# Reading a minibinder interface on a Pseudomonas chalcone isomerase family protein

The surface that the binder covered on this Pseudomonas chalcone isomerase family protein combined an aromatic strand and loop with the side of a helix, bordered by charged residues. The binder was a helical protein of 73 residues. Nobody measured binding: every structure and outcome here came from computational prediction.

Target sequence: MGTHLEHWSRNLRVVTLVLLLAAPGADADLFDDIPGARSIGAGEFRWFGLTIYEARLWSRHPKPTLDTALALEVTFLRDVSRATLVEMLQDEFRRLGGDKLEEEQLAKWSFEMRRAFGDVRAGQRLIGVYLPGRGCRFYVNDQLSREVLDPDFARAFFSIWLDGRTRFPKLRRALLGD

Starting binder: MTLDEYLKEHGFDPALYSAFGLPPPEPGTPLTREAAKEALDALLEALKDDPDADYEEAEAIAEEVLKAFEEDE

Backbone model:
Amino acid sequence: MGTHLEHWSRNLRVVTLVLLLAAPGADADLFDDIPGARSIGAGEFRWFGLTIYEARLWSRHPKPTLDTALALEVTFLRDVSRATLVEMLQDEFRRLGGDKLEEEQLAKWSFEMRRAFGDVRAGQRLIGVYLPGRGCRFYVNDQLSREVLDPDFARAFFSIWLDGRTRFPKLRRALLGD
Amino acid sequence: MTLDEYLKEHGFDPALYSAFGLPPPEPGTPLTREAAKEALDALLEALKDDPDADYEEAEAIAEEVLKAFEEDE
């Protein structure tokens, strides 16, 4: 057995991912922002034997990067409070930003997140649309919740899943179709 | 390193414990194998009645986390 955490539960992950790849028909709000977007890949955020949410990456480009318009569609399988969501996102901002992330900036970004997100119930869907150089848009259950016209926020936010330094390398690979 | 810090480094984010109806480990709890096992056993117990849980996956994760304490050979 290797030394990677992936080897601890190898029997489980393969079956689930295969069955979820046939999810056509992105939401109309996603297609309004990125006409012609296609599903690039999908994966799960798992925590100690549970799937907390499923995620799917959408883009017009088959190999999207953080210089490419893209959308992340997240469907929760568990209830998650707004406080929990924001705290987890703040932790990732701090980790990826390191010394370069000023507390004033994190406070501004935290304010935007509290405005964009509420408590999430199992079955609810959050969609983030990344528009490089402009910002991003957040949809909650197919309704626009907030547009954040801050390119640095948008890049930092989507880096949580897509930067090579993500804490979630399996999810990143799955989202990118790798 | 304390128990809570160790568990967080192994992916046990404190914010997610509430999804299981459990409190996170007390900050500053000394890191011992027994304390880690108790914390992981509590999570495993919470999963036993969850029809969506993969108990085998959770057991394997717990086993790997505890493996670091078996350096006595």

Initially, the binder's F12, L16, Y17 and F20 surrounded the target's W47, while its third and fourth helices enclosed the target's F48. Salt bridges reached the target's R46, R78, D91 and R167. Each mutant carried replacements in the binder and was compared with the incumbent, the best design up to that point.

## 1. D54→L and E64→I

Relative to the incumbent, D54→L with E64→I made a far poorer predicted binder. The binder's loop residue D54 had formed a backbone hydrogen bond with the target's G49, while E64, in helix 4, had no consistent partner. The mutant could not be placed reliably. Leucine retains the backbone groups for that bond, so the contacts did not explain the loss. The starting design stayed.

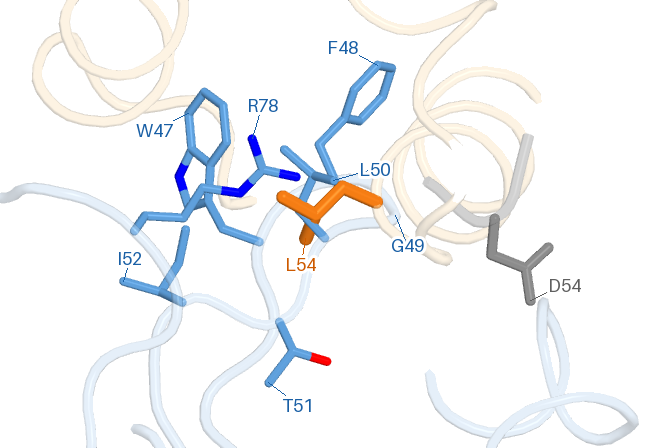
D54→L, overlaid on the earlier pose near the target's F48, G49 and L50, with the old side chain gray, the new one orange and target residues blue. Each close-up shows one of several predicted models, with close polar atoms joined by dashes; a bond that most other predictions lack is treated as absent in the text.

## 2. A15→V

The A15→V mutant looked like neither a better nor a worse binder in the model. In helix 2, alanine had rested against the target's T84 and E87, and the larger valine also reached M88. That added hydrophobic contact was apparently insufficient by itself, and the replacement was not kept.

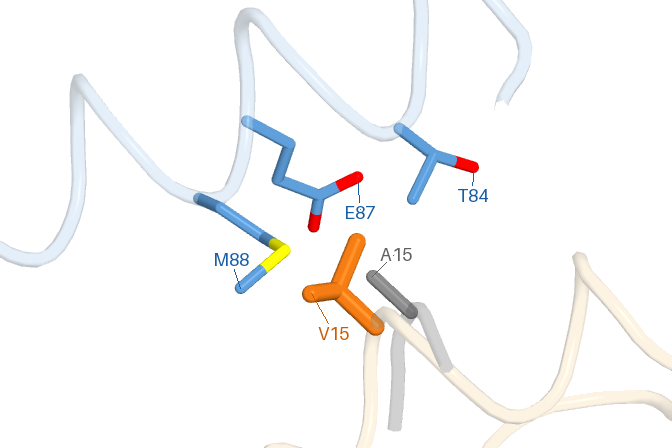
A15→V beside the target's T84, E87 and M88.

## 3. A15→V and Y17→L

With A15→V and Y17→L together, the modelled bond with the target was stronger than in the incumbent. Valine again reached the target's M88, and leucine, like the tyrosine before it in helix 2, lay against the target's W47. The binder's L22 gained contact with the target's W47 and F48, although some other hydrophobic contacts lapsed.

Since valine alone had been neutral, Y17→L made the difference in this setting, perhaps by letting neighboring side chains resettle. Both replacements were carried forward.

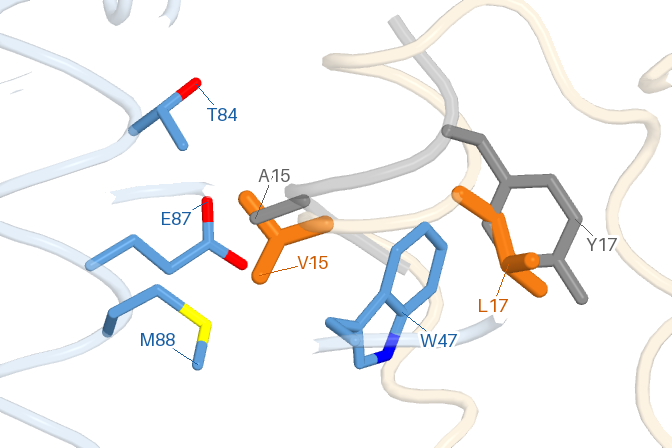
A15→V and Y17→L with the target's W47, T84, E87 and M88.

## 4. V15→R and L17→Y

For predicted binding, V15→R with L17→Y was essentially inconsequential. Arginine gave up the target's T84 but formed salt bridges with its E87 and D91, and tyrosine kept the contact with its W47. Meanwhile, the binder's D13 lost its bridge to the target's R167. Gains and losses may have balanced, and leucine at 17 was evidently not essential in every setting. The incumbent stayed.

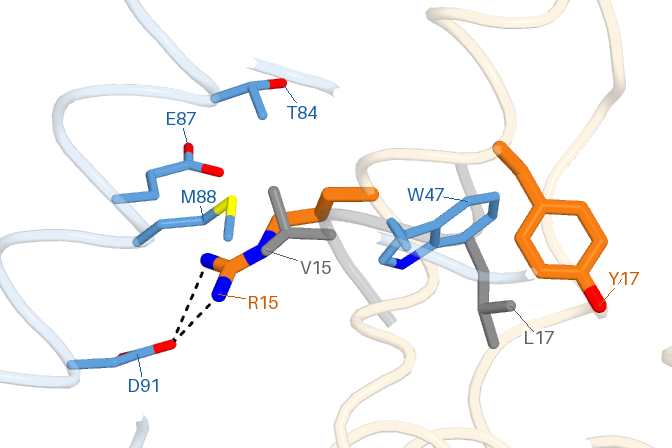
V15→R and L17→Y with the target's W47, E87, M88 and D91.

## 5. V15→S and L17→F

With V15→S and L17→F, the binder was expected to bind less tightly. Serine kept the target's T84 and hydrogen-bonded to its E87, but no longer reached M88. Phenylalanine still met the target's W47, while the binder's L22 lost both aromatic partners and its D13 lost its salt bridge. Reduced hydrophobic cover may have mattered, but neither replacement could be blamed alone. Both were dropped.

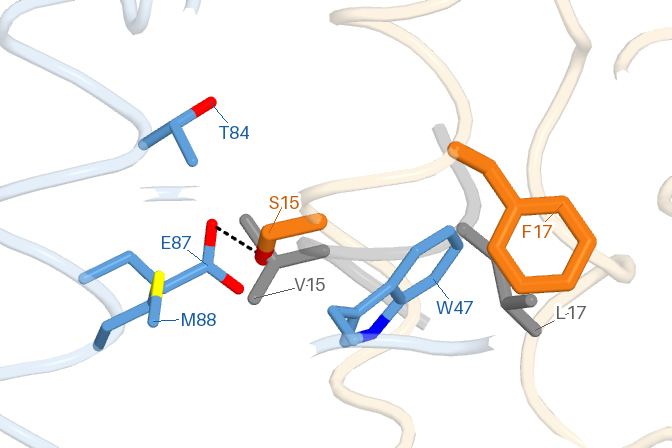
V15→S and L17→F with the target's W47, T84, E87 and M88.

## 6. F12→I and A58→Y

F12→I with A58→Y made a much poorer predicted binder than the incumbent. The binder's F12, in a loop, and A58, in helix 4, had both contacted the target's F48. The mutant had no dependable pose. Tyrosine may have crowded a space suited to alanine, or isoleucine may have substituted poorly for a flat ring. Neither was kept.

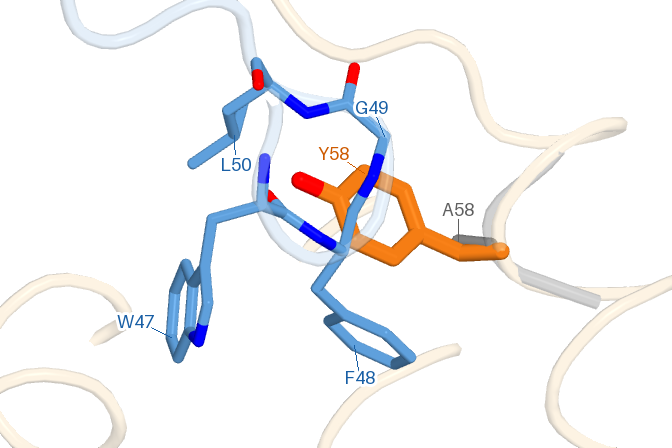
A58→Y, overlaid on the earlier pose near the target's W47, F48 and G49.

## 7. D52→N and E57→L

In the model, the D52→N, E57→L mutant looked like a far worse binder. The binder's loop residue D52 had only grazed the target's G49 and R78, whereas E57, in helix 4, had lain against G49 and formed a salt bridge with the target's R46. The mutant's placement was uncertain. Removing two negative charges near target arginines was a plausible cause, and the pair was discarded.

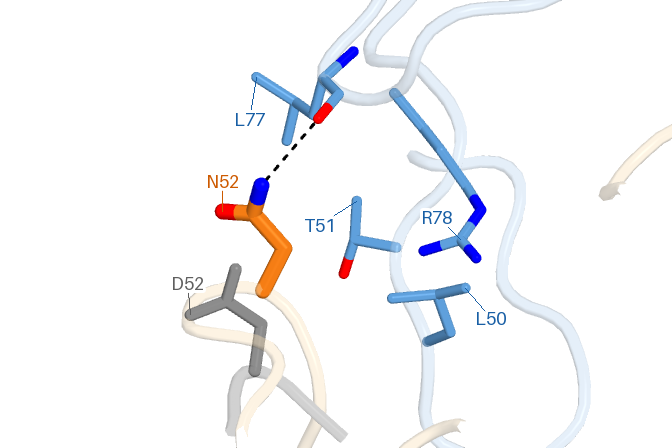
D52→N near the target's L50, T51 and R78.

## 8. A53→L

In the A53→L mutant, the computed bond with the target was stronger than in the incumbent. This loop alanine had scarcely reached the target's G49, L50 and R78, but leucine settled against G49 and L50. The binder's F12 and L43 also regained the target's W47, and A62 its F48, while L22 lost both. The longer hydrophobic side chain probably filled unused space beside the target's loop. This mutant became the incumbent.

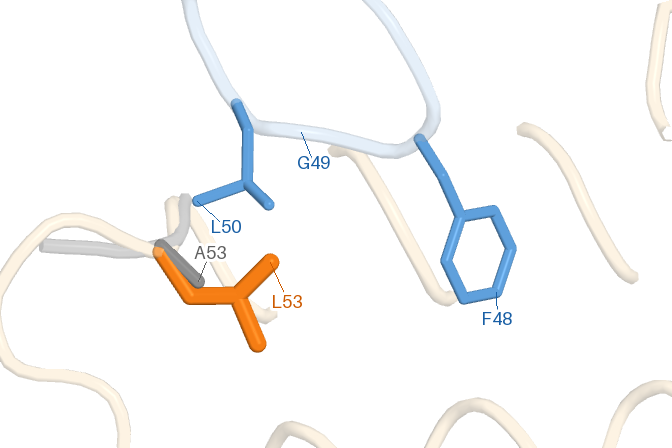
A53→L beside the target's F48, G49 and L50.

## 9. D13→I

For predicted binding, D13→I was very harmful. The binder's loop aspartate had formed a salt bridge with the target's R167, despite lying near the like charge of the target's D91. Isoleucine contacted the target's F48 instead. Mutant 4 had lost the same bridge without a net penalty, so the bulky, branched side chain may also have disturbed the loop. Aspartate was retained.

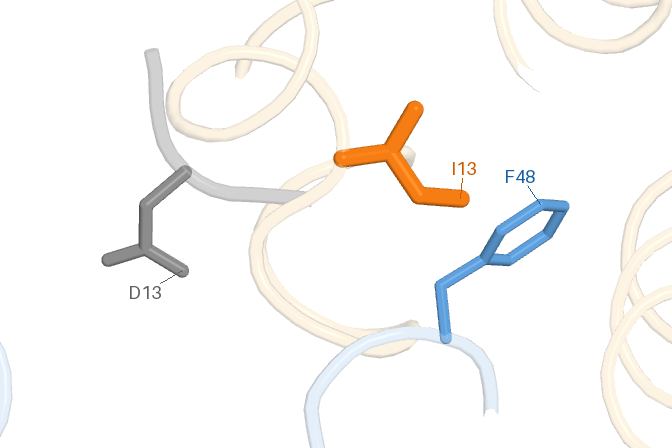
D13→I near the target's F48, with the old binder overlaid on the new pose.

## 10. V15→R

With V15→R alone, the binder was expected to bind less tightly. Arginine kept the target's E87 and M88, adding a hydrogen bond to the E87 backbone and a salt bridge with D91. It lost the target's T84, however, and the binder's D13 again parted from the target's R167. The similar exchange in mutant 4 had been neutral with Y17 and A53 in the binder, suggesting that arginine's value depended on its surroundings. Valine stayed.

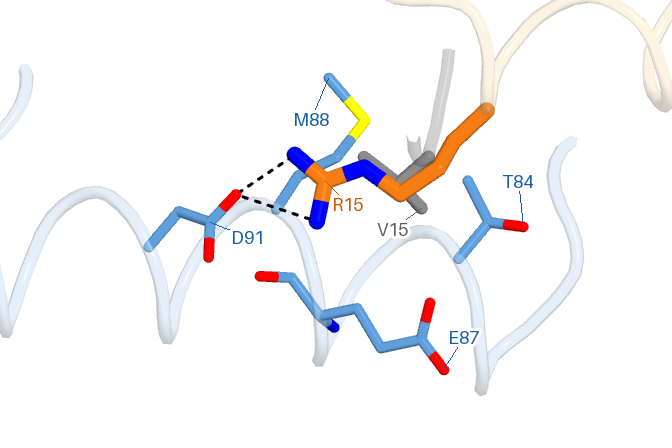
V15→R beside the target's T84, E87, M88 and D91.

## 11. D13→E and L43→F

Relative to the incumbent, D13→E with L43→F made a poorer predicted binder. The longer glutamate preserved the bridge to the target's R167 but approached another acid, the target's E92. In helix 3, phenylalanine kept the target's F48 but lost W47. The binder's K8 also lost its bridge to the target's D91. Either enlargement may have spoiled the fit, and neither was kept.

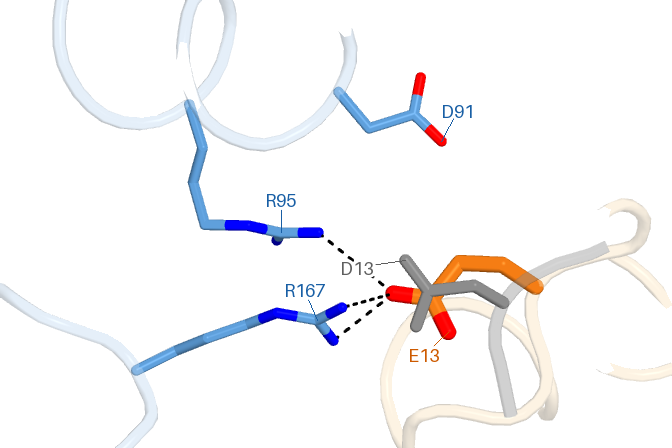
D13→E near the target's D91, R95 and R167.

## 12. F12→Y and L17→R

The F12→Y, L17→R mutant looked like a much worse binder in the prediction. Tyrosine kept the target's F48 but lost W47, while arginine still lay against W47. Both replacements brought polar groups into a hydrophobic cluster, where shedding water could be costly. Their effects could not be separated, and the incumbent stayed.

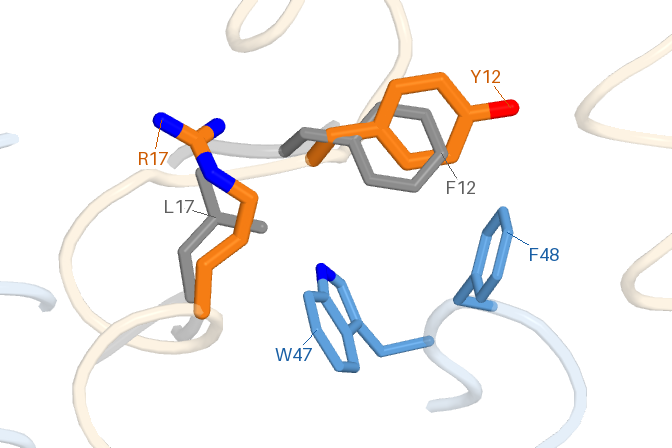
F12→Y and L17→R near the target's W47 and F48, with the old binder overlaid on the new pose.

## 13. A19→E and A36→L

With A19→E and A36→L, the modelled bond with the target was stronger than in the incumbent. In helix 2, A19 had only brushed the target's T84. Glutamate lay along the target's V80 and T84 and hydrogen-bonded to T84 and to both the side chain and backbone of S81. The binder's F20 shifted from the target's L50 and R78 to V80.

Position 36, in helix 3, had no consistent target contact before or after. The new hydrogen bonds offered the likeliest explanation, but leucine could have helped within the binder. Both replacements were carried forward.

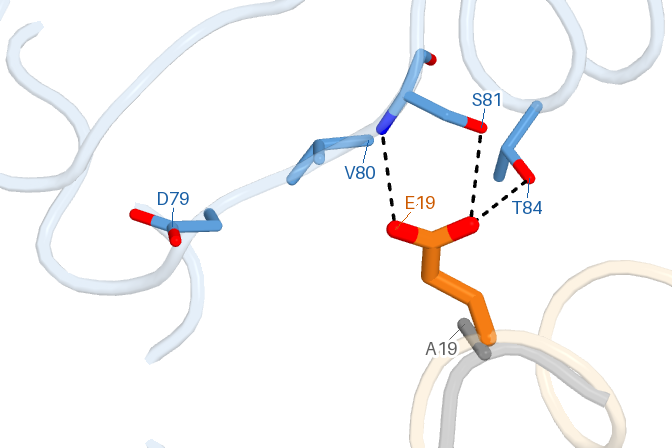
A19→E beside the target's V80, S81 and T84, with the old binder overlaid on the new pose.

## 14. L40→V and E64→H

For predicted binding, L40→V with E64→H was severely harmful. The binder's L40, in helix 3, had only skimmed the target's F48, and E64 had no regular partner. No reliable pose emerged, and such sparse contacts did not explain why. Mutant 1 had also replaced E64, hinting at an indirect role that was never tested alone. The pair was dropped.

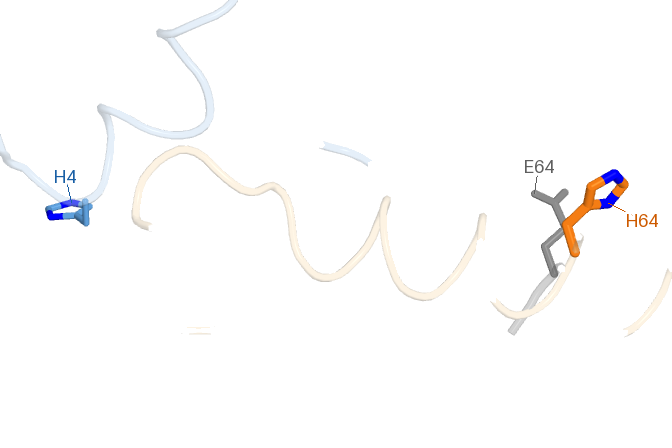
E64→H near the target's H4.

## 15. G11→A and L47→A

With G11→A and L47→A, the binder was expected to bind less tightly. Alanine at loop position 11 preserved the backbone hydrogen bond to the target's W47, but alanine at 47, in helix 3, hardly reached the target's F48. The binder's F12, L43 and A62 also lost aromatic contacts, although L22 gained some. A thinner hydrophobic enclosure or a strained loop could have been responsible. The incumbent stayed.

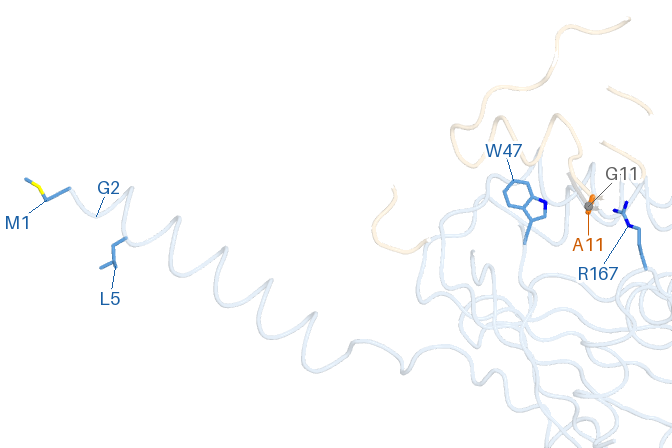
G11→A near the target's W47 and R167.

## The resulting design

The best design was mutant 13, carrying A15→V, Y17→L, A19→E, A36→L and A53→L. It was predicted to bind far better than the start, with a confidently modelled interface.

Final binder: MTLDEYLKEHGFDPVLLSEFGLPPPEPGTPLTREALKEALDALLEALKDDPDLDYEEAEAIAEEVLKAFEEDE

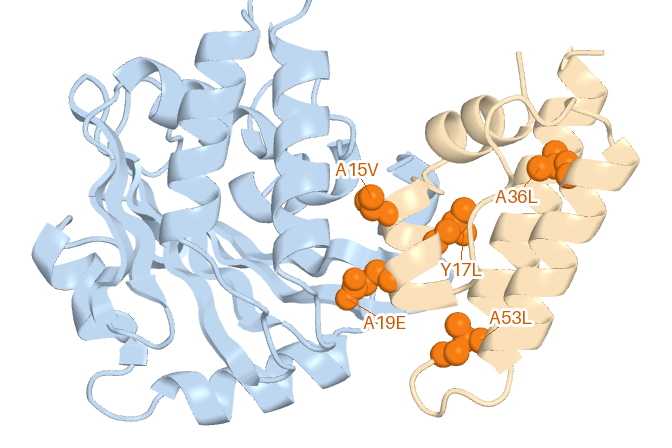
The final complex, with the target pale blue, the binder pale orange and side chains that differ from the start as orange spheres.

## What the target wanted

The predictions favored a hydrophobic enclosure for the target's W47 and F48. The binder's F12, L16, L17, F20 and L43 surrounded W47, while F12, L43, L44, L47, I61 and the small A58 and A62 lined F48. Leucine at binder position 53 extended this cover to the target's G49 and L50, and valine at 15 met its T84, E87 and M88.

At the rim, they favored matched polar partners: the binder's K8 with the target's D91, D13 with R167, D50 and D52 with R78, and E57 with R46. Glutamate at binder position 19, accompanied by L36, supplied hydrogen bonds to the target's S81 and T84.

The clearest single replacements to avoid were isoleucine at binder position 13 and, alongside L17 and L53, arginine at 15. Paired replacements also counseled caution about adding polarity beside the target's W47, resizing side chains around its F48, or removing the binder's acids at 52, 54, 57 and 64.